# Reshaping a minibinder for a bacterial DUF2147 protein

The target is a bacterial DUF2147 domain-containing protein.

Target sequence: MFRTLLFLQLVALAVFAGDENVKGRWETFDDETGKAKSIIRLYVEKGELKGAVDSLLPWPGKSPDRVCEECSDERKGKPIRGMTVLWGMKSHGSSWEDGRILDPGNGKIYRCKLTISQDGKTLTVRGFIGFSLLGRSQQWKRVE

Starting binder: DDDDDDGSEDSAERNKALDEIQRILIIILKPILKQAEDDGDDELARIAKNLIDILKAALKIKLI

The two are predicted to dock like this:
């Protein structure tokens, strides 16, 4: 009996890396240099994962107050800091799918899918055109 | 142990493989496009060019 209760507690800890662990602040990295580029805040609202730019990290020649010049919707000309850039994602078991992600540097919107690591510290984010095969993946790291 | 990493890290390796597949598809499609152009097969040339352009665009995706 006591060992059964301990086992259930250990199983609960193993599931700790599930849906609720995507919330929080995540550091993104530039694909070419590997340098930290932004902090994204992820949150769940009505069963949908959303993300907003919490901060833009220092970058040579770039203002932290820069706007989305290339956006084609109501975000055009708006500050990138605070902007919703990830939306419409829905939980599908161990992943979040069917979402959208905006690159405010070029105004492009991609389909989006993500998976959290078992330890909850790494988020694999895939942006794609049409099918998941036609895309790229990045790993975001959780911020304390 | 790979079993401890089956979560998102296996997914990350799969995604890297998918990126490499895209590069291979471009390599395969380029001679197909050239042959279609040489043959005057305008429909095949259009399809091959569009696929190459989409694959190149996908490889240039930059996320925030």
């Amino acid at each position: 009996m006591f060992r059964t209760l301990l086992f259930l507690q250990l199983v609960a800890l193993a599931v700790f890396a599930g849906d609720e662990n995507v919330k929080g602040r995540w550091e993104t990295f530039d694909d070419e240099t590997g340098k930290a580029k932004s902090i994204i805040r992820l949150y769940v609202e009505k069963g949908e994962l959303k993300g907003a730019v919490d901060s833009l990290l220092p970058w040579p020649g770039k203002s932290p107050d820069r706007v989305c010049e290339e956006c084609s919707d109501e975000r055009k000309g708006k500050p990138i800091r605070g902007m919703t850039v990830l939306w419409g994602m829905k939980s599908h078991g161990s992943s979040w799918e069917d979402g959208r992600i905006l690159d405010p540097g070029n105004g492009k919107i991609y389909r989006c899918k993500l998976t959290i690591s078992q330890d909850g510290k790494t988020l694999t984010v895939r942006g794609f055109i049409g099918f998941s095969l036609l895309g790229r993946s990045q790993q975001w790291k959780r911020v304390e | 142990d790979d079993d401890d990493d089956d979560g998102s890290e296996d997914s990350a390796e799969r995604n890297k493989a998918l990126d490499e597949i895209q590069r291979i598809l471009i390599i395969i499609l380029k001679p197909i496009l050239k042959q279609a152009e040489d043959d005057g097969d305008d429909e095949l040339a259009r399809i091959a060019k569009n696929l190459i352009d989409i694959l190149k665009a996908a490889l240039k995706i930059k996320l925030i």

Every structure and outcome below comes from computer prediction, and none is a laboratory measurement.

## 1. A58V+L63V

The starting binder is the first reference, the design each mutant is compared with. Its Ala58, in helix 2, touches target Leu134, while Leu63, in the C-terminal tail, rests against target Ile101, Val125, Gly127 and Gln138. What does valine do in both places?

Prediction: Computed binding goes down, and the model finds no reliable placement. Valine may crowd position 58 or fall short at 63.

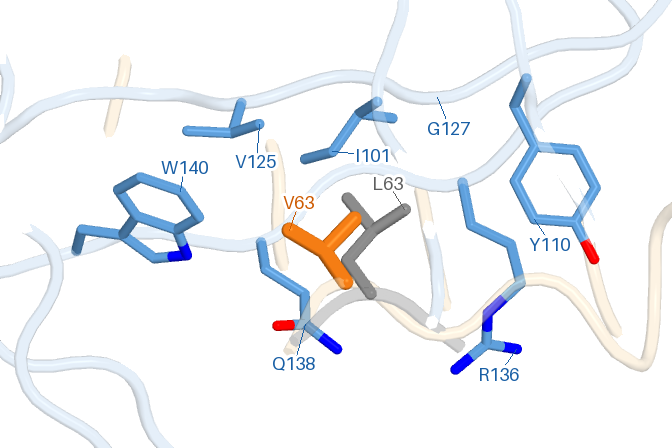
L63V near target Ile101, Val125 and Gln138, with the old side chain gray, the new one orange and target residues blue. Each close-up shows one of several predicted models, with close polar atoms joined by dashes; the text counts only contacts that most of the models share.

## 2. D4P+I61A

Binder Asp4 has no lasting partner, whereas Ile61 in the tail meets target Tyr110, Ile129, Gly135 and Arg136. How do proline and alanine compare?

Prediction: The mutant is a poorer predicted binder, with an uncertain pose. Removing most of Ile61's hydrophobic side chain is the likelier cause, though the pair is not separated.

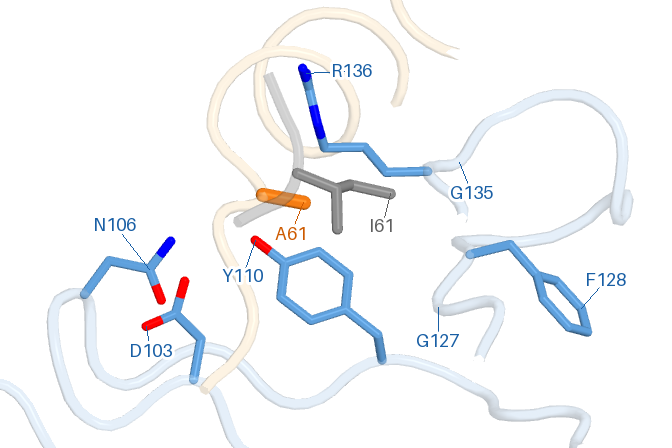
I61A near target Tyr110, Gly135 and Arg136.

## 3. A58W+L63Y

Binder Ala58 borders target Leu134, and Leu63 lies on the strands carrying target Ile101 and Val125. What happens when both become aromatic?

Prediction: This mutant is expected to be a weaker binder, again without a dependable pose. One or both rings may be too large.

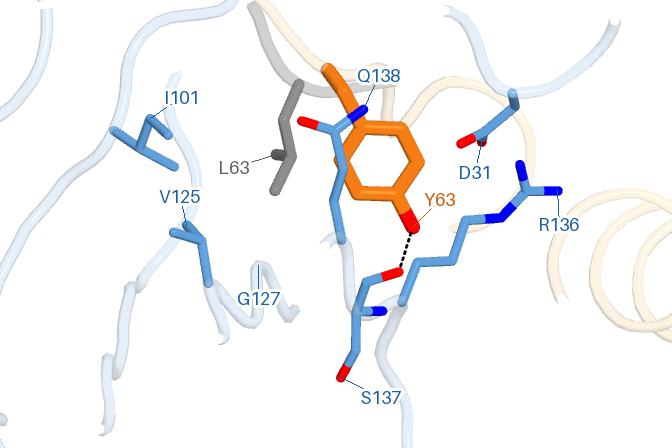
L63Y near target Ile101, Val125 and Gly127.

## 4. S8G+E20R

Neither Ser8, in the binder's N-terminal loop, nor Glu20, in helix 1, holds on to the target. Do added flexibility and a reversed charge matter?

Prediction: Computed binding stays about level, and the reference stands. Gly8 only grazes target Gln139 and Arg20 finds no partner, so both seem peripheral.

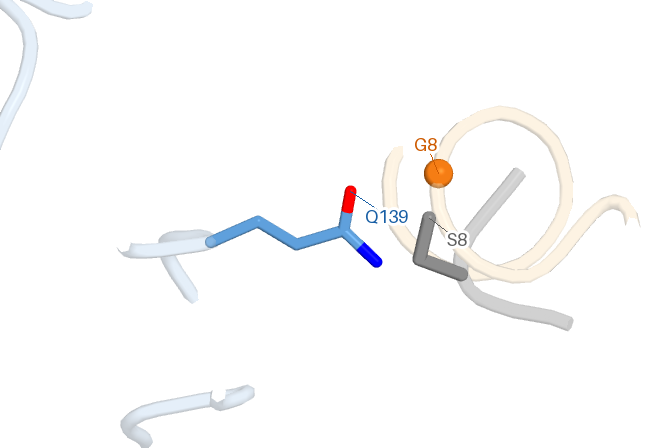
S8G near target Gln139, with the old binder overlaid on the new pose.

## 5. D19V

Asp19, in binder helix 1, just brushes target Gly135 and Arg136. What comes of trading its charge for a small hydrophobic group?

Prediction: Computed binding goes up sharply, and D19V becomes the reference. Val19 settles against target Arg136, probably favoring the nonpolar part of its long side chain. In the tail, Lys62 gains a backbone hydrogen bond to target Gln138, while Leu63 leaves target Val125.

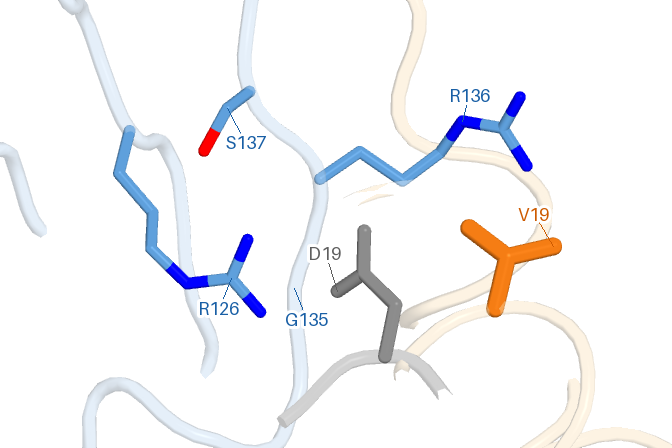
D19V near target Gly135 and Arg136.

## 6. D6E+L18R

Binder Asp6 is free of the target, and Leu18 in helix 1 leans on target Leu133. How does the design respond to a longer acid and an arginine?

Prediction: It becomes a poorer predicted binder. Glu6 stays unengaged, while Arg18 gives up the leucine contact and approaches target Arg126, where positive charges probably repel.

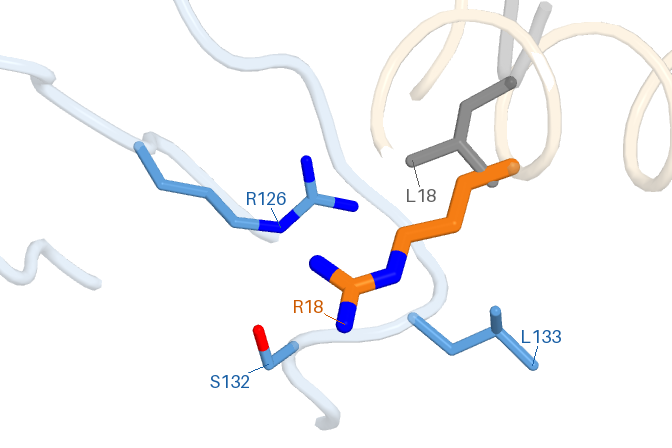
L18R near target Arg126 and Leu133.

## 7. D4E+I64Y

Binder Asp4 sits outside the interface. The last residue, Ile64, nestles among target Ile40, Val53, Pro104 and Trp140. What do glutamate and tyrosine bring?

Prediction: Computed binding goes down steeply. Glu4 remains idle. Tyr64 keeps target Pro104 but otherwise moves to target Leu56 and Ile80, hydrogen bonding with target Arg66. The ring apparently cannot fit isoleucine's pocket, and the new contacts do not compensate.

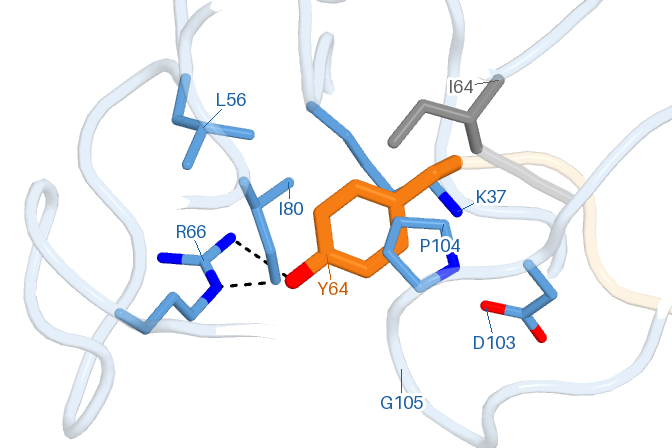
I64Y near target Leu56, Arg66, Ile80 and Pro104.

## 8. I61L+I64L

Binder Ile61 now touches target Tyr110, Phe128, Gly135 and Arg136, and Ile64 occupies the pocket by target Ile40. Is leucine, an isomer, interchangeable with them?

Prediction: The mutant is expected to be a much weaker binder, and its placement is unreliable. Size and hydrophobicity hardly change, which suggests that branching shape matters at one or both sites.

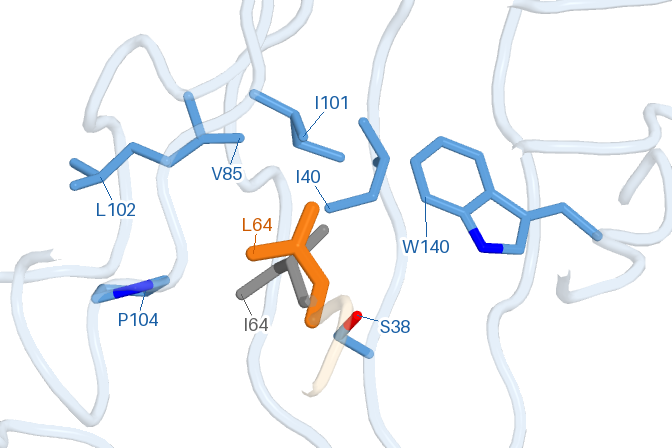
I64L near target Ile40, Val85, Pro104 and Trp140.

## 9. L55Y

Leu55, in binder helix 2, lies against target Leu134. How does tyrosine fare there?

Prediction: The result is a far poorer predicted binder. Tyr55 still touches target Leu134, and binder Leu63 even regains target Val125, so the contacts do not explain the drop.

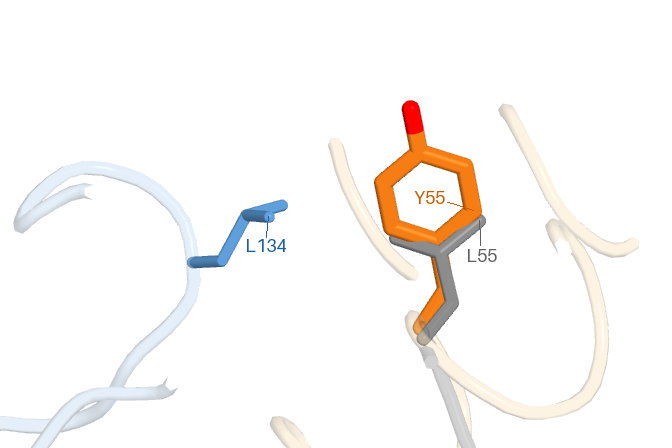
L55Y beside target Leu134.

## 10. N15D+K62D

Asn15, in binder helix 1, hydrogen bonds with target Asp31, Arg126 and Ser137. The backbone of binder Lys62 bonds to target Lys37, Asp103 and Gln138. What if both become aspartate?

Prediction: Computed binding goes down. Asp15 forms salt bridges with target Arg126 and Arg136. Asp62 pairs with target Lys37 but also sits near target Asp30 and Asp31, and binder Leu59 loses its backbone bond to target Arg136. Repulsion at position 62 may outweigh the gains.

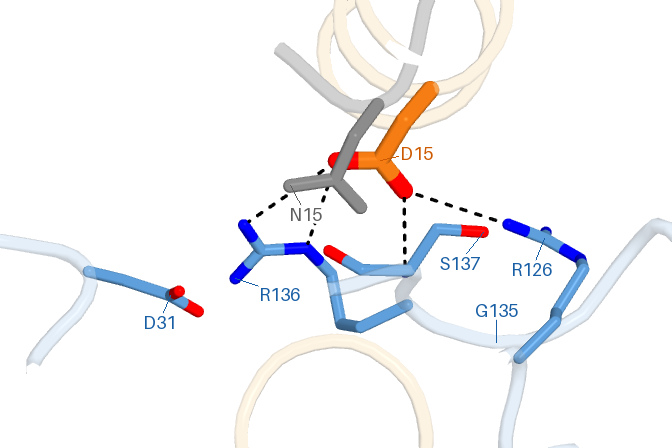
N15D near target Asp31, Arg126 and Arg136.

## 11. N15H

Besides its hydrogen bonds, binder Asn15 rests on target Arg136 and Ser137. What does histidine make of this polar site?

Prediction: A weaker binder is expected. His15 bonds with target Arg126 and Ser137 but loses target Asp31 and Arg136, perhaps because a rigid ring adapts less well to the surrounding groups.

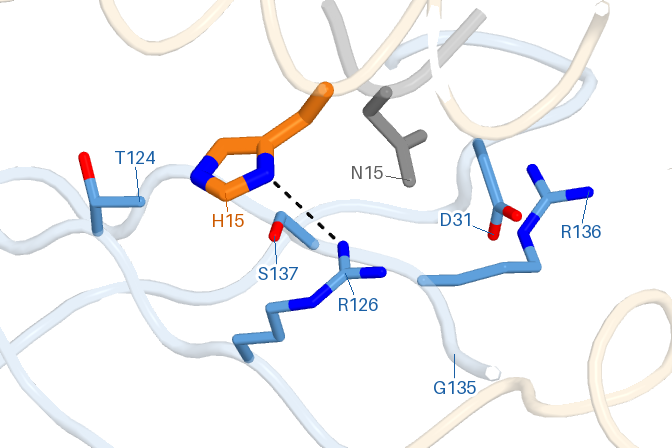
N15H near target Arg126, Arg136 and Ser137.

## 12. S11Y+L18K

In helix 1, binder Ser11 skims target Thr124 and Gln139, and Leu18 contacts target Leu133. Which way do tyrosine and lysine move things?

Prediction: Computed binding goes down. Tyr11 reaches target Thr124, but Lys18 ends up near target Arg126, as arginine did. The repeat points to charge repulsion, although neither substitution at 18 is tested alone.

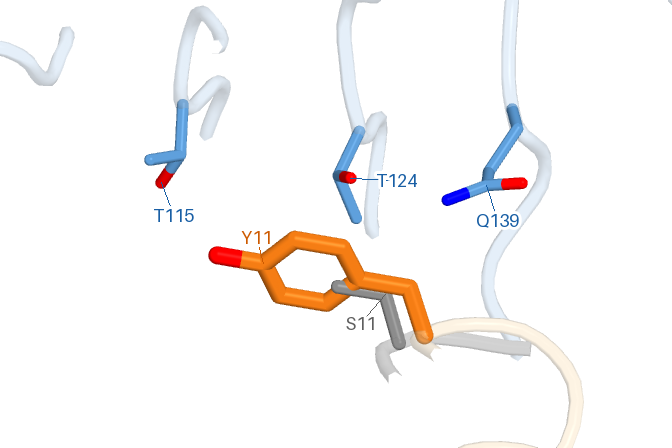
S11Y near target Thr124 and Gln139.

## 13. S11P+N15E

Binder Ser11 lightly touches target Thr124 and Gln139, and Asn15 bonds with target Asp31, Arg126 and Ser137. How do proline and glutamate compare?

Prediction: This is a better predicted binder and the new reference. Pro11 sits against target Gln139, and Glu15 forms salt bridges with target Arg126 and Arg136, although binder Leu18 leaves target Leu133. Proline may steady the start of the helix while the acid complements the arginines. Aspartate made the same bridges in a poorer mutant, so the credit stays with the pair.

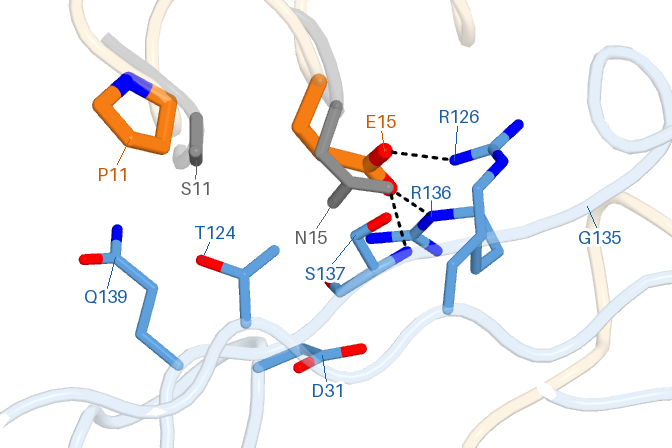
S11P+N15E near target Arg126, Arg136, Ser137 and Gln139.

## 14. K62G+I64K

Binder Lys62 bonds through its backbone to target Gln138, and Ile64 contacts target Ile40, Val53, Val85, Pro104 and Trp140. What follows from glycine and lysine in the tail?

Prediction: Computed binding goes down a long way. Gly62 keeps the backbone bond, but Lys64 merely brushes target Asp103, and binder Leu63 loses target Ile101 and Gln138. A charge probably cannot settle in the hydrophobic pocket, and glycine may loosen the tail further.

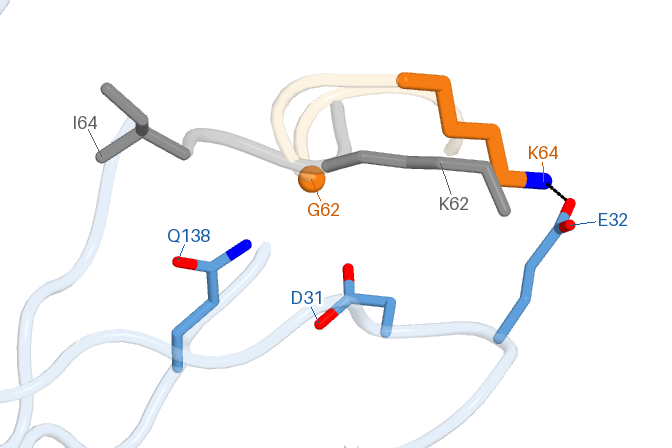
K62G+I64K with target Asp31, Glu32 and Gln138, the old binder overlaid on the new pose.

## 15. I21W

Ile21, in binder helix 1, makes only glancing contact with target Leu133. Does tryptophan change the picture?

Prediction: The mutant is expected to bind about as well as the reference, which is kept. Trp21 makes no consistent contact, so its bulk seems to go unused.

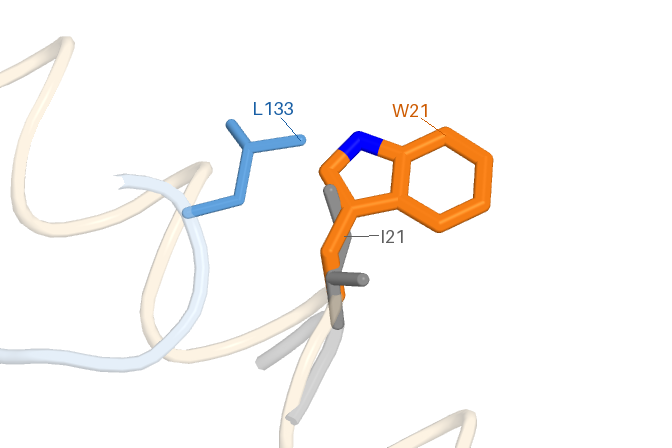
I21W near target Leu133.

## 16. I61W+I64L

Binder Ile61 meets target Tyr110, Phe128, Ile129 and Arg136, while Ile64 fills the pocket by target Ile40 and Val85. What do tryptophan and leucine do here?

Prediction: A much poorer predicted binder emerges, in a shifted pose. Trp61 spreads onto target Ile101, Val125 and Gly127, where Leu63 has been sitting, and Leu64 moves toward target Leu56 and Ile80. Binder Glu15 and Val19 lose their respective salt bridge and contact with target Arg136. The big ring may push the tail out of register.

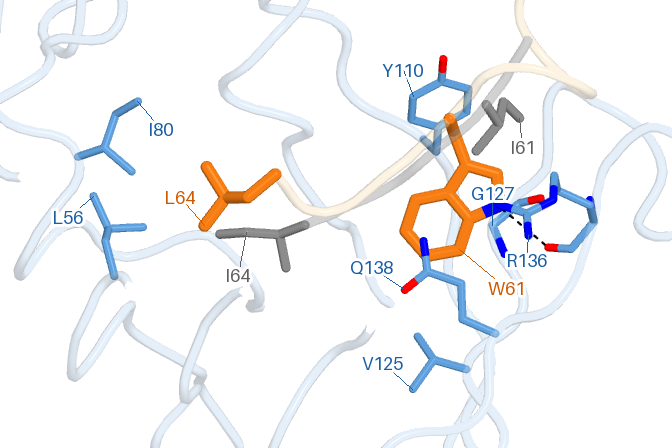
I61W+I64L near target Leu56, Ile80, Tyr110 and Val125.

## 17. I54M+L55T

In helix 2, binder Ile54 touches target Ile129 and Leu55 touches target Leu134. How do methionine and threonine perform?

Prediction: Computed binding goes up, making this mutant the reference. Met54 reaches both target residues, Thr55 keeps Leu134, and binder Ile21 now rests on target Leu133. A flexible side chain beside a smaller one may fit this loop more closely, though their contributions cannot be separated.

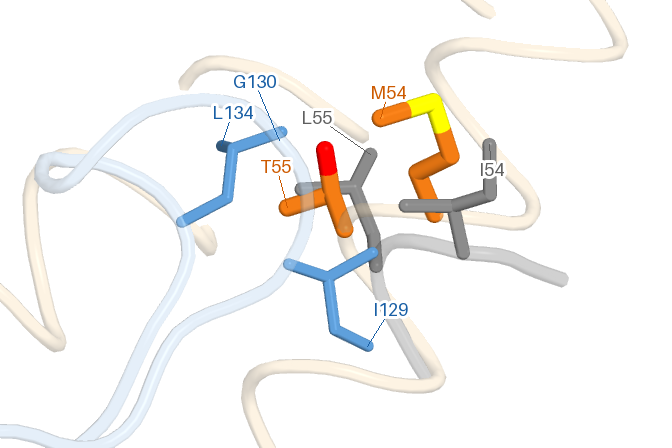
I54M+L55T near target Ile129 and Leu134.

## 18. E15P+L63F

Binder Glu15 bridges target Arg126 and Arg136, and Leu63 lies on target Ile101, Val125 and Gln138. What is the effect of proline and phenylalanine?

Prediction: The mutant is expected to be a far weaker binder. Pro15 keeps only target Ser137 and may distort the helix. Phe63 covers more surface, but binder Val19 loses target Arg136 and Ile64 loses target Ile40. Either substitution could be responsible.

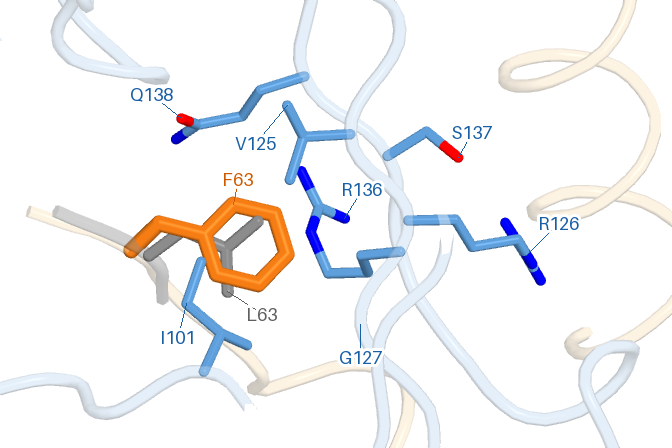
L63F near target Ile101, Val125, Arg136 and Gln138.

## The final design

Mutant 17 is the best overall, carrying S11P+N15E+D19V+I54M+L55T. It is a far better predicted binder than the start, with a confidently modelled interface.

Final binder: DDDDDDGSEDPAEREKALVEIQRILIIILKPILKQAEDDGDDELARIAKNLIDMTKAALKIKLI

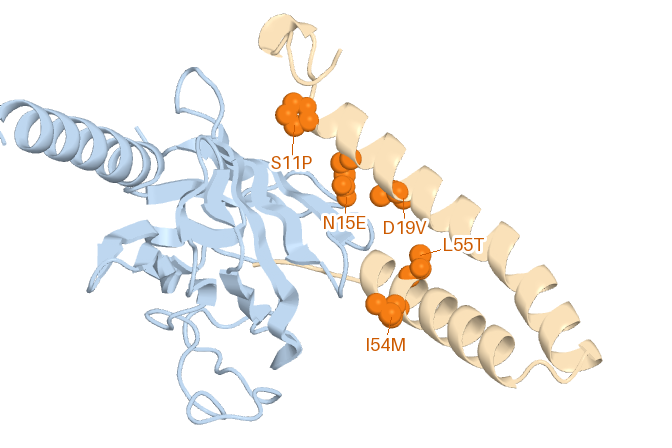
The final complex, with the target pale blue, the binder pale orange and the substituted side chains as orange spheres.

## What this target wants

The predictions favor an aliphatic tail: binder Ile61 by target Tyr110 and Ile129, Leu63 on target Ile101 and Val125, and Ile64 in the pocket of target Ile40, Val85 and Pro104. Every mutant altering these positions is a poorer predicted binder, though each carries a second substitution.

On helix 1, they favor Val19 against target Arg136, the clearest single gain, and Glu15 between target Arg126 and Arg136, together with Pro11. The target's hydrophobic loop, from Ile129 to Leu134, suits binder Met54, Thr55 and a small Ala58, with binder Gln22 hydrogen bonding to the loop's backbone.

The predictions argue against tyrosine at binder position 55 and histidine at 15. Less directly, they discourage positive charge at 18, an acid at 62, proline at 15, and rings or charge in place of the tail's aliphatic side chains.